# A nanobody against a BolA family protein

The target is a transcriptional regulator of the BolA protein family. Its site combines helical residues, including Val51, His54, Gln55, Tyr58, Met65 and Thr66, with a loop at Ile69 and His70 and a strand from Ala71 to Gln75.

Target sequence: MELDAIEELIETEITDAVANVTRPRVHDDEDEDDHYAATIVSPAFEGLSLVEQHQRVYDALGEHMTTDIHAMELQTYTPSAYAEHGDGSLDDAVRDAGLLPAEE

Starting nanobody: EVQLVESGGGLVQPGGSLRLSCTASGMFLSIMGMGWYRQAPGNQRELAATIDINGKINYADSVKGRFTISRDKNTVYLQMNSLKPEDTAVYYCHLLGLESSTFYKNYWGQGTQVTVSS

Computed backbone of the complex, before any changes:
Amino acid sequence: MELDAIEELIETEITDAVANVTRPRVHDDEDEDDHYAATIVSPAFEGLSLVEQHQRVYDALGEHMTTDIHAMELQTYTPSAYAEHGDGSLDDAVRDAGLLPAEE
Amino acid sequence: EVQLVESGGGLVQPGGSLRLSCTASGMFLSIMGMGWYRQAPGNQRELAATIDINGKINYADSVKGRFTISRDKNTVYLQMNSLKPEDTAVYYCHLLGLESSTFYKNYWGQGTQVTVSS
């Protein structure tokens, strides 16, 4: 499944979400092509436990989570958690979506 | 190592019943869901019934009212009543596992054949 297609599905189904999806390189092994890593930021995660946030993501993927994906590493954040703990990979997307405080 | 062991398939006449079971072995932080998918020759695999960690159940429209899914810890069951020839397929047990705090993986059984024929 294409990375952009996974990102679009997540961003369409989860309110105000921004997503970055990659294929992590665990080994030089082509059999891991259906293994993905996703980092997602959304205000919709507010008040949810980590497992509940992850459930929103794989529910958003629907049948693709079962049929097109072998394994998924999920990193989910509220905007405030991303600002504090994020790795920076979504900084531009989060700013462009208005999920960070305006700079003064 | 995670393994799914299915049982309960077989040959049955139309209108008959079968009960499938599937037991998962292995270490999980959590089992996020279990279920049954089926595949007839020449078709894509399709959902038959699923049950998630919260007990929410989903059935394919074609089996509603005839199939009942249930789960007891690491074992999922599918009671199949009023079976029709169109239910003929290999039934695969499915499990979505949380392996660590952030890592989710899909597991599949080897499949059990269900044949509905007069």

All structures and binding changes here are computed predictions, not measurements. Numbering is sequential along each chain rather than by an antibody scheme. Every mutation is in the binder, and each trial is built on and compared with the running best, initially the starting nanobody.

## The CDR3 and CDR2 loops

Does arginine in place of Lys105 weaken or strengthen the association with the target?

Prediction: It does neither, and the running best stays. Both long, positive side chains rest against target His70 and Ala71 from CDR3. Binder Phe103 loses its contact with target His35, at no evident cost.

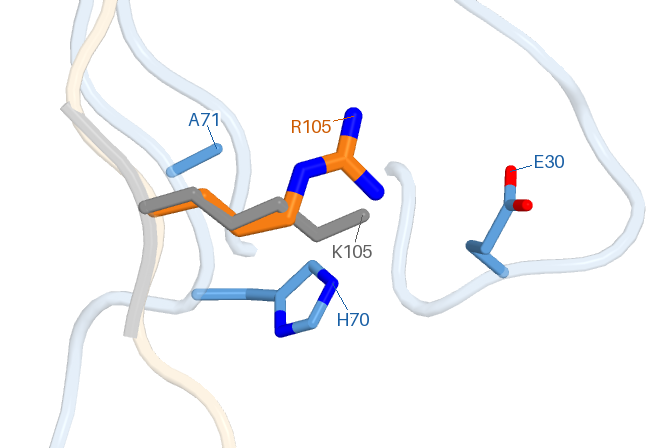
Arginine in place of Lys105 near target Glu30, His70 and Ala71, with the old side chain gray, the new one orange and target residues blue. The close-ups each come from a single predicted structure, whose polar contacts are dashed; a bond that most other predictions lack is treated as absent in the text.

Is the interaction likely to be reinforced by threonine in place of Ile57?

Prediction: No, it is likely left as is, and the mutation is not kept. Neither residue makes lasting contact with the target from this CDR2 position, although binder Met32 loses its packing against target Tyr58.

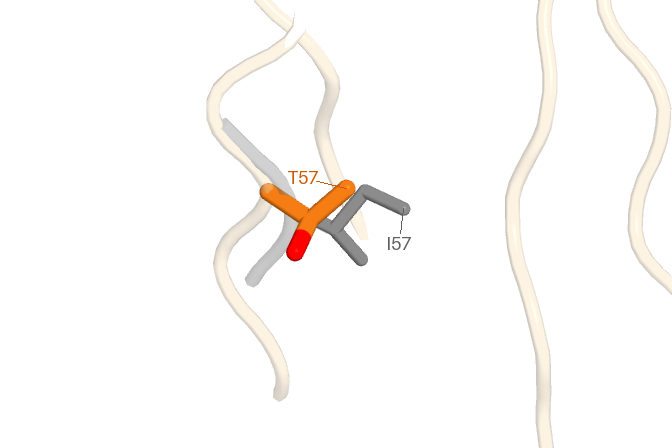
Threonine in place of Ile57, with no target residue near enough to be drawn.

## CDR3 against the target's strand and helices

Do tryptophan in place of Leu96 and histidine in place of Thr102 leave affinity intact?

Prediction: No, affinity drops sharply, and the variant cannot be placed reliably on the target. Leu96 lies against target Tyr58, while Thr102 hydrogen-bonds to target Glu73 and pairs its backbone with Leu74. Crowding by a larger ring is plausible, but neither mutation can be singled out.

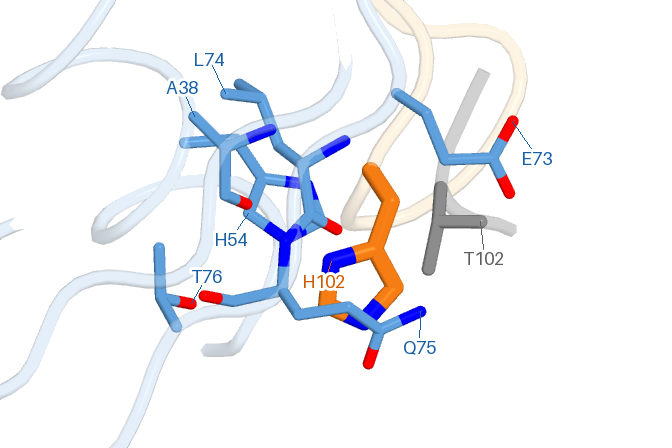
Histidine in place of Thr102, overlaid on the earlier pose near target Glu73, Leu74 and Gln75.

Do aspartate in place of Leu98 and arginine in place of Tyr104 weaken or strengthen the association?

Prediction: They weaken it greatly, leaving the binding mode uncertain. Leu98 has no stable contact, but Tyr104 nestles among target His54, Tyr58 and Leu74, hydrogen-bonding to His54 and, backbone to backbone, to Met72. A long, positive side chain may suit that pocket poorly, though Asp98 could also be responsible.

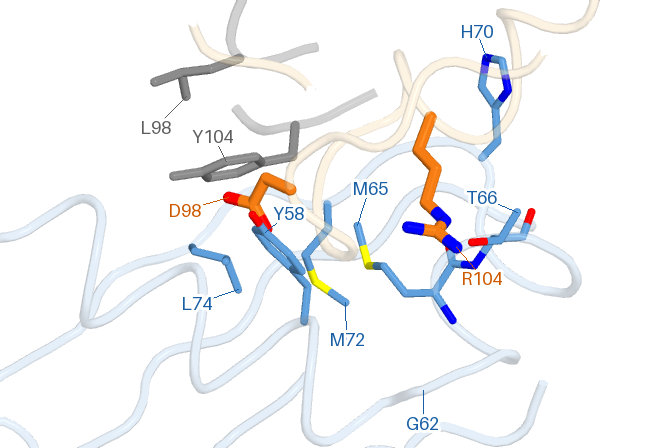
Arginine in place of Tyr104 and aspartate in place of Leu98, overlaid on the earlier pose near target Tyr58, Met72 and Leu74.

Is the interaction likely to be reinforced by asparagine in place of Ser101 and alanine in place of Thr102?

Prediction: No, it is likely undermined. Ser101 grazes target His54, whereas asparagine finds no regular partner. Alanine keeps the backbone bond and packing with target Leu74 but loses the hydrogen bond to Glu73. Either mutation could account for the decline.

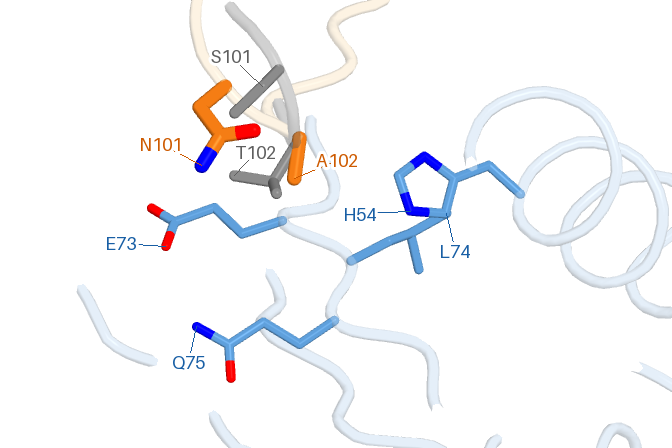
Asparagine in place of Ser101 and alanine in place of Thr102, near target His54, Glu73 and Leu74.

Does proline in place of Phe103 leave affinity intact?

Prediction: No, affinity falls steeply, and no dependable complex emerges. Phe103 covers target His35, Ala71 and Glu73, between two binder residues that pair with the target's strand. Proline restricts the backbone and lacks an amide hydrogen, so it probably disrupts that pairing.

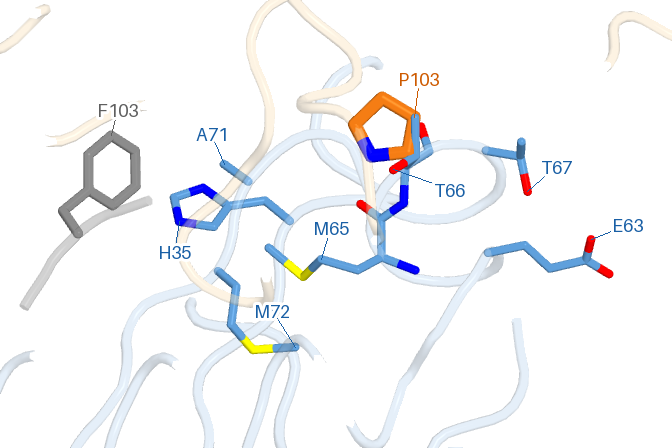
Proline in place of Phe103, overlaid on the earlier pose with target His35, Ala71 and Met72.

Do leucine in place of Tyr104 and proline in place of Lys105 weaken or strengthen the association?

Prediction: They weaken it severely, and the pose becomes unreliable. Leucine cannot make tyrosine's side-chain hydrogen bond to target His54. Proline removes the long side chain lying on target His70 and Ala71 and may distort the paired backbone. Their effects cannot be separated.

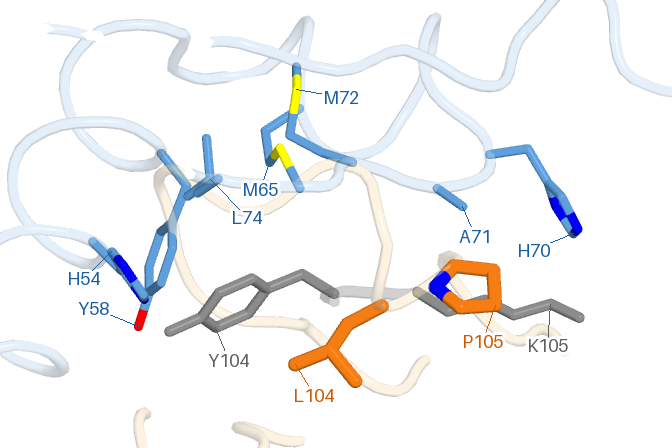
Leucine in place of Tyr104 and proline in place of Lys105, overlaid on the earlier pose near target His54, Tyr58, His70 and Ala71.

Is the interaction likely to be reinforced by threonine in place of Asn106?

Prediction: No, it is likely undermined badly, with no trustworthy pose. Asn106 hydrogen-bonds to the backbone of target Met65 and Ile69, while its own backbone pairs with His70. Shorter, branched threonine probably cannot reproduce this arrangement.

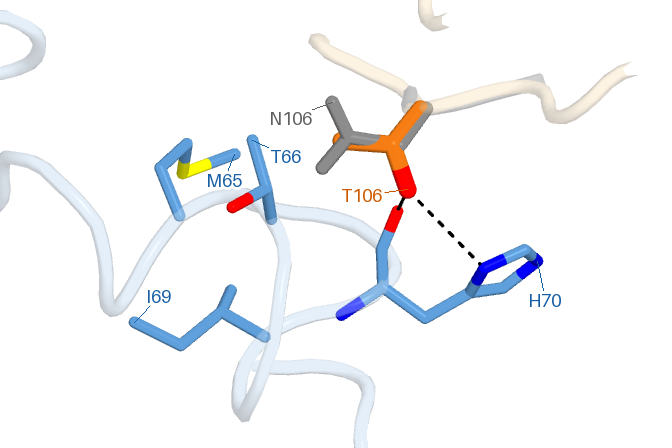
Threonine in place of Asn106, near target Met65, Ile69 and His70.

## CDR1, CDR2 and the helical face

Does arginine in place of Gly33 leave affinity intact?

Prediction: No, affinity actually increases, and by a wide margin. Glycine has no side chain and makes no persistent contact from CDR1. Arginine forms a salt bridge with target Asp59 and a hydrogen bond to Thr66, suggesting that its reach and charge engage an acidic edge of the site. This variant becomes the running best.

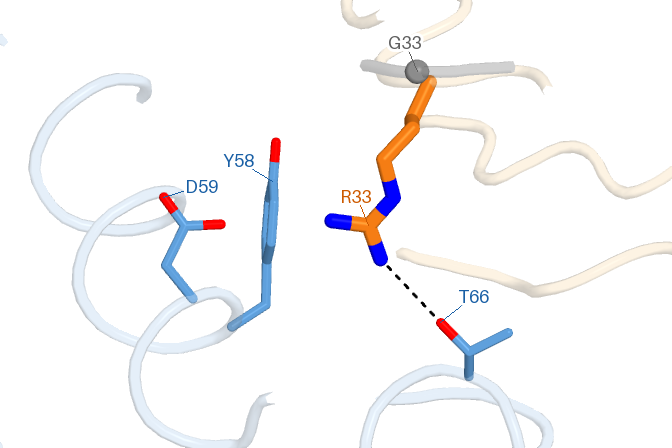
Arginine in place of Gly33, near target Tyr58, Asp59 and Thr66.

Do arginine in place of Lys56 and tyrosine in place of Thr102 weaken or strengthen the association?

Prediction: They do neither, and are not kept. Arg56 in CDR2 gains a salt bridge with target Asp59, where lysine had no steady partner. Tyr102 keeps its backbone bond to target Leu74 and packing on Glu73, but loses the Glu73 hydrogen bond and Leu74 packing. An extra salt bridge does not guarantee a predicted gain.

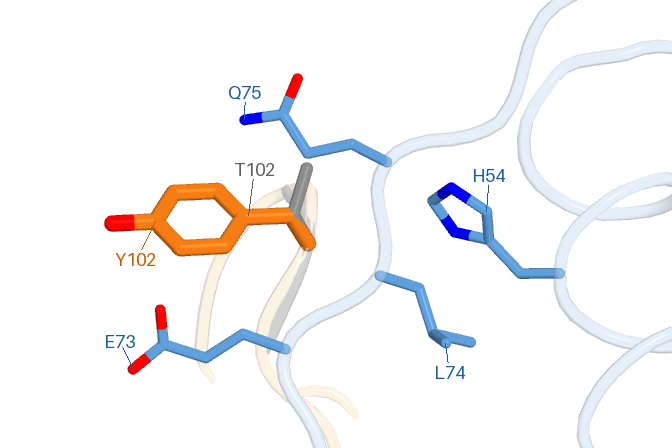
Tyrosine in place of Thr102, near target Glu73, Leu74 and Gln75.

Is the interaction likely to be reinforced by methionine in place of His94?

Prediction: No, it is likely undermined substantially. Both residues touch target Thr66 from the base of CDR3, but binder Arg33 loses its hydrogen bond to Thr66 and gains packing on target Tyr58. Histidine may help position the arginine, although these small shifts do not fully explain so large a loss.

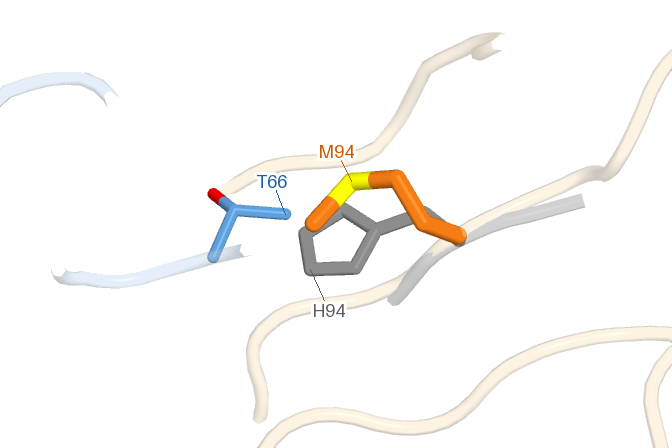
Methionine in place of His94, beside target Thr66.

Does glutamine in place of Asn54 leave affinity intact?

Prediction: Yes, affinity is essentially intact, and the running best stays. Asn54 in CDR2 only brushes target Gln55, while the longer glutamine hydrogen-bonds to it. The new bond may do little more than replace one with water.

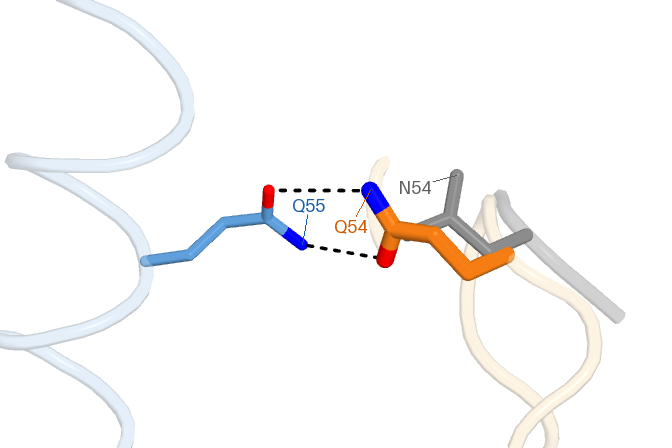
Glutamine in place of Asn54, beside target Gln55.

## CDR3 along the target's strand and loop

Do proline in place of Phe103 and lysine in place of Asn106 weaken or strengthen the association?

Prediction: They weaken it greatly, and no convincing pose is found. Phenylalanine's packing on target His35, Ala71 and Glu73 is given up, along with the amide that reaches the backbone of Met65 and Ile69. Proline alone was already damaging, so lysine's share is unknown.

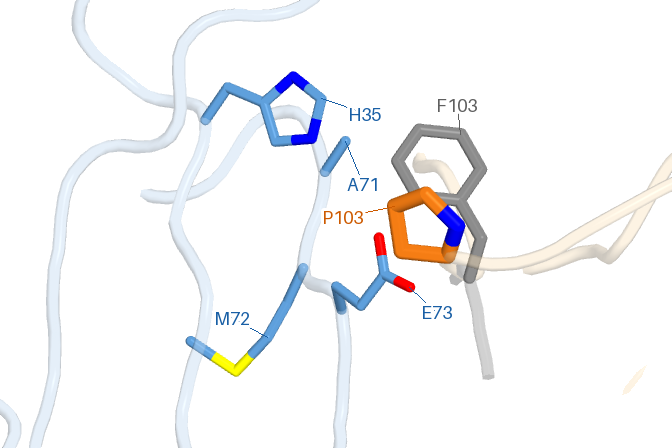
Proline in place of Phe103, overlaid on the earlier pose near target His35, Ala71 and Glu73.

Is the interaction likely to be reinforced by leucine in place of Phe103?

Prediction: No, it is likely left as is, and Phe103 stays. Leucine retains packing on target Glu73 but not on His35 or Ala71. The ring thus seems dispensable, which supports a backbone explanation for proline's effect.

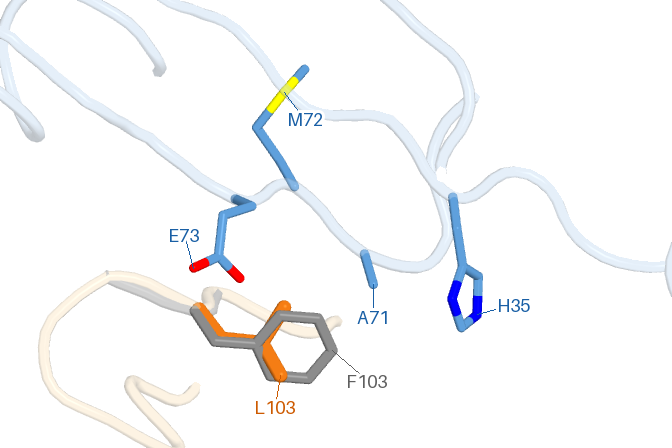
Leucine in place of Phe103, near target His35, Ala71 and Glu73.

Does tyrosine in place of Thr102, on its own, leave affinity intact?

Prediction: Yes, affinity holds, and Thr102 stays. The hydrogen bond to target Glu73 and packing on Leu74 disappear again, while Glu73 packing and the Leu74 backbone bond persist. Losing the Glu73 bond therefore seems insufficient to explain the earlier decline with Asn101 and Ala102.

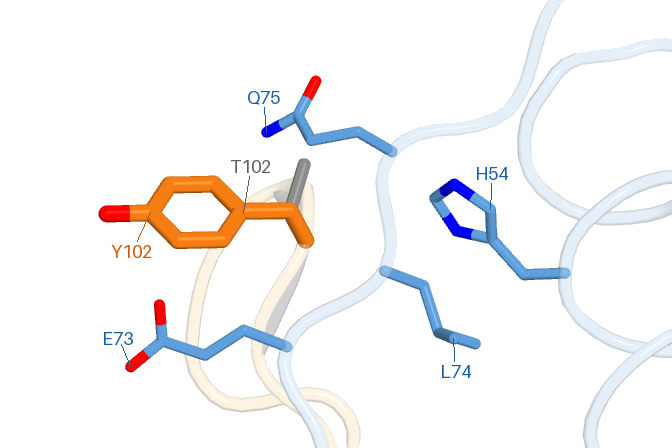
Tyrosine in place of Thr102, near target His54, Glu73 and Leu74.

Do aspartate in place of Tyr104 and arginine in place of Lys105 weaken or strengthen the association?

Prediction: They strengthen it, and both join the running best. Asp104 keeps tyrosine's contacts with target His54, Tyr58, Met72 and Leu74 and adds a hydrogen bond to Tyr58. Arg105 stays against target Ala71 and now hydrogen-bonds to His70. Binder Ile53, Leu96 and Ser101 gain packing on target Val51, Met65 and Leu50, respectively.

A compact hydrogen-bond acceptor may let the surfaces sit closer. Arg105 alone was neutral in the starting design, which hints at a role for Asp104, but aspartate is never tested alone.

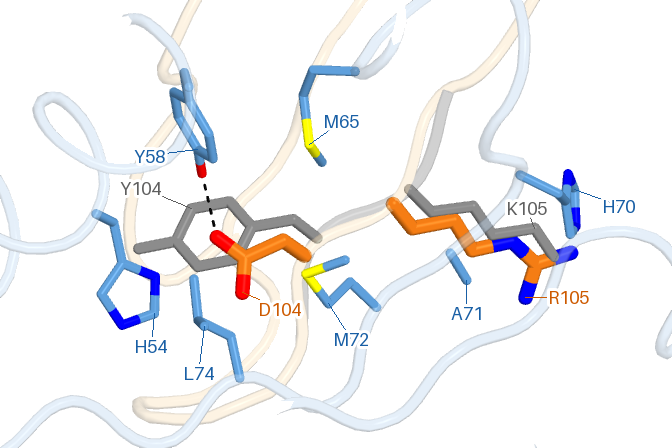
Aspartate in place of Tyr104 and arginine in place of Lys105, near target His54, Tyr58, His70 and Ala71.

Is the interaction likely to be reinforced by glutamine in place of Asn106?

Prediction: No, it is likely undermined severely, and the complex can no longer be modelled with confidence. Glutamine offers the same amide one carbon farther out. Together with the threonine result, this suggests that bonding to the backbone of target Met65 and Ile69 demands precise geometry.

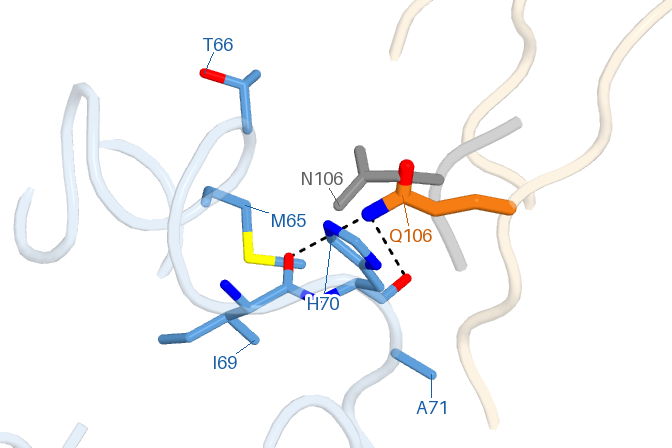
Glutamine in place of Asn106, near target Met65, Ile69 and His70.

Do isoleucine in place of Ser101 and asparagine in place of Asp104 leave affinity intact?

Prediction: No, affinity drops sharply. Ile101 still touches target Leu50 but loses the backbone hydrogen bond to His54. Asn104 keeps its hydrogen bonds and adds one to the target Met72 backbone, yet stops packing on His54 and Leu74. Binder Thr102 shifts its packing from target Gln75 to Leu74. Added bulk at 101, lost charge at 104, or both may be responsible.

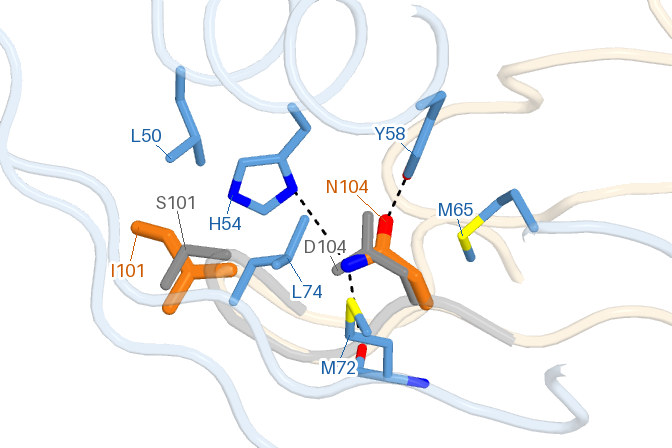
Isoleucine in place of Ser101 and asparagine in place of Asp104, near target Leu50, His54, Tyr58 and Met72.

## The whole interface

The best design carries Arg33, Asp104 and Arg105. It is predicted to bind far better than the starting nanobody, with a confidently modelled interface.

Final nanobody: EVQLVESGGGLVQPGGSLRLSCTASGMFLSIMRMGWYRQAPGNQRELAATIDINGKINYADSVKGRFTISRDKNTVYLQMNSLKPEDTAVYYCHLLGLESSTFDRNYWGQGTQVTVSS

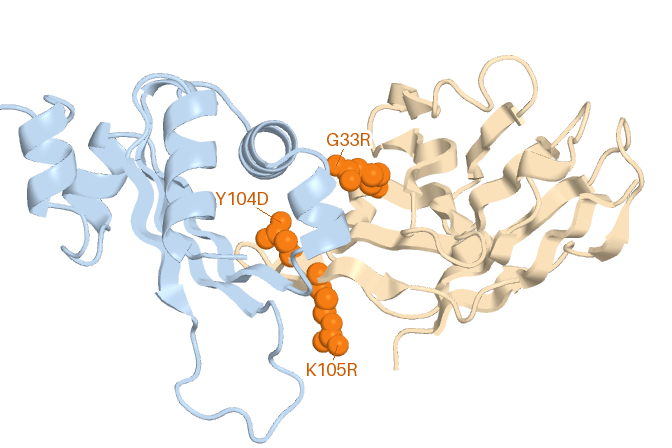
The whole final complex, with the target pale blue, the binder pale orange and side chains that differ from the start as orange spheres.

The predictions favor a CDR3 whose backbone pairs with target Leu74, Met72 and His70 through binder positions 102, 104 and 106. Position 106 calls for asparagine. At 104, aspartate, tested alongside Arg105, is preferred for bonding to target His54 and Tyr58. Positions 102 and 103 are more forgiving, accepting tyrosine and leucine respectively.

On the helical face, the predictions favor arginine at binder position 33, with His94 retained. Arg33 keeps its hydrogen bond to target Thr66 in the final model, although the Asp59 salt bridge is no longer evident. Hydrophobic binder residues Met32, Ile53, Leu96 and Leu98 cover a patch including target Leu50, Val51, Tyr58 and Met65.

The predictions argue against proline in the paired stretch, replacing Asn106, and methionine at 94. Replacing Ser101 or Leu96, or putting arginine, leucine or asparagine at 104, also warrants caution, though those mutations fared poorly only as members of pairs.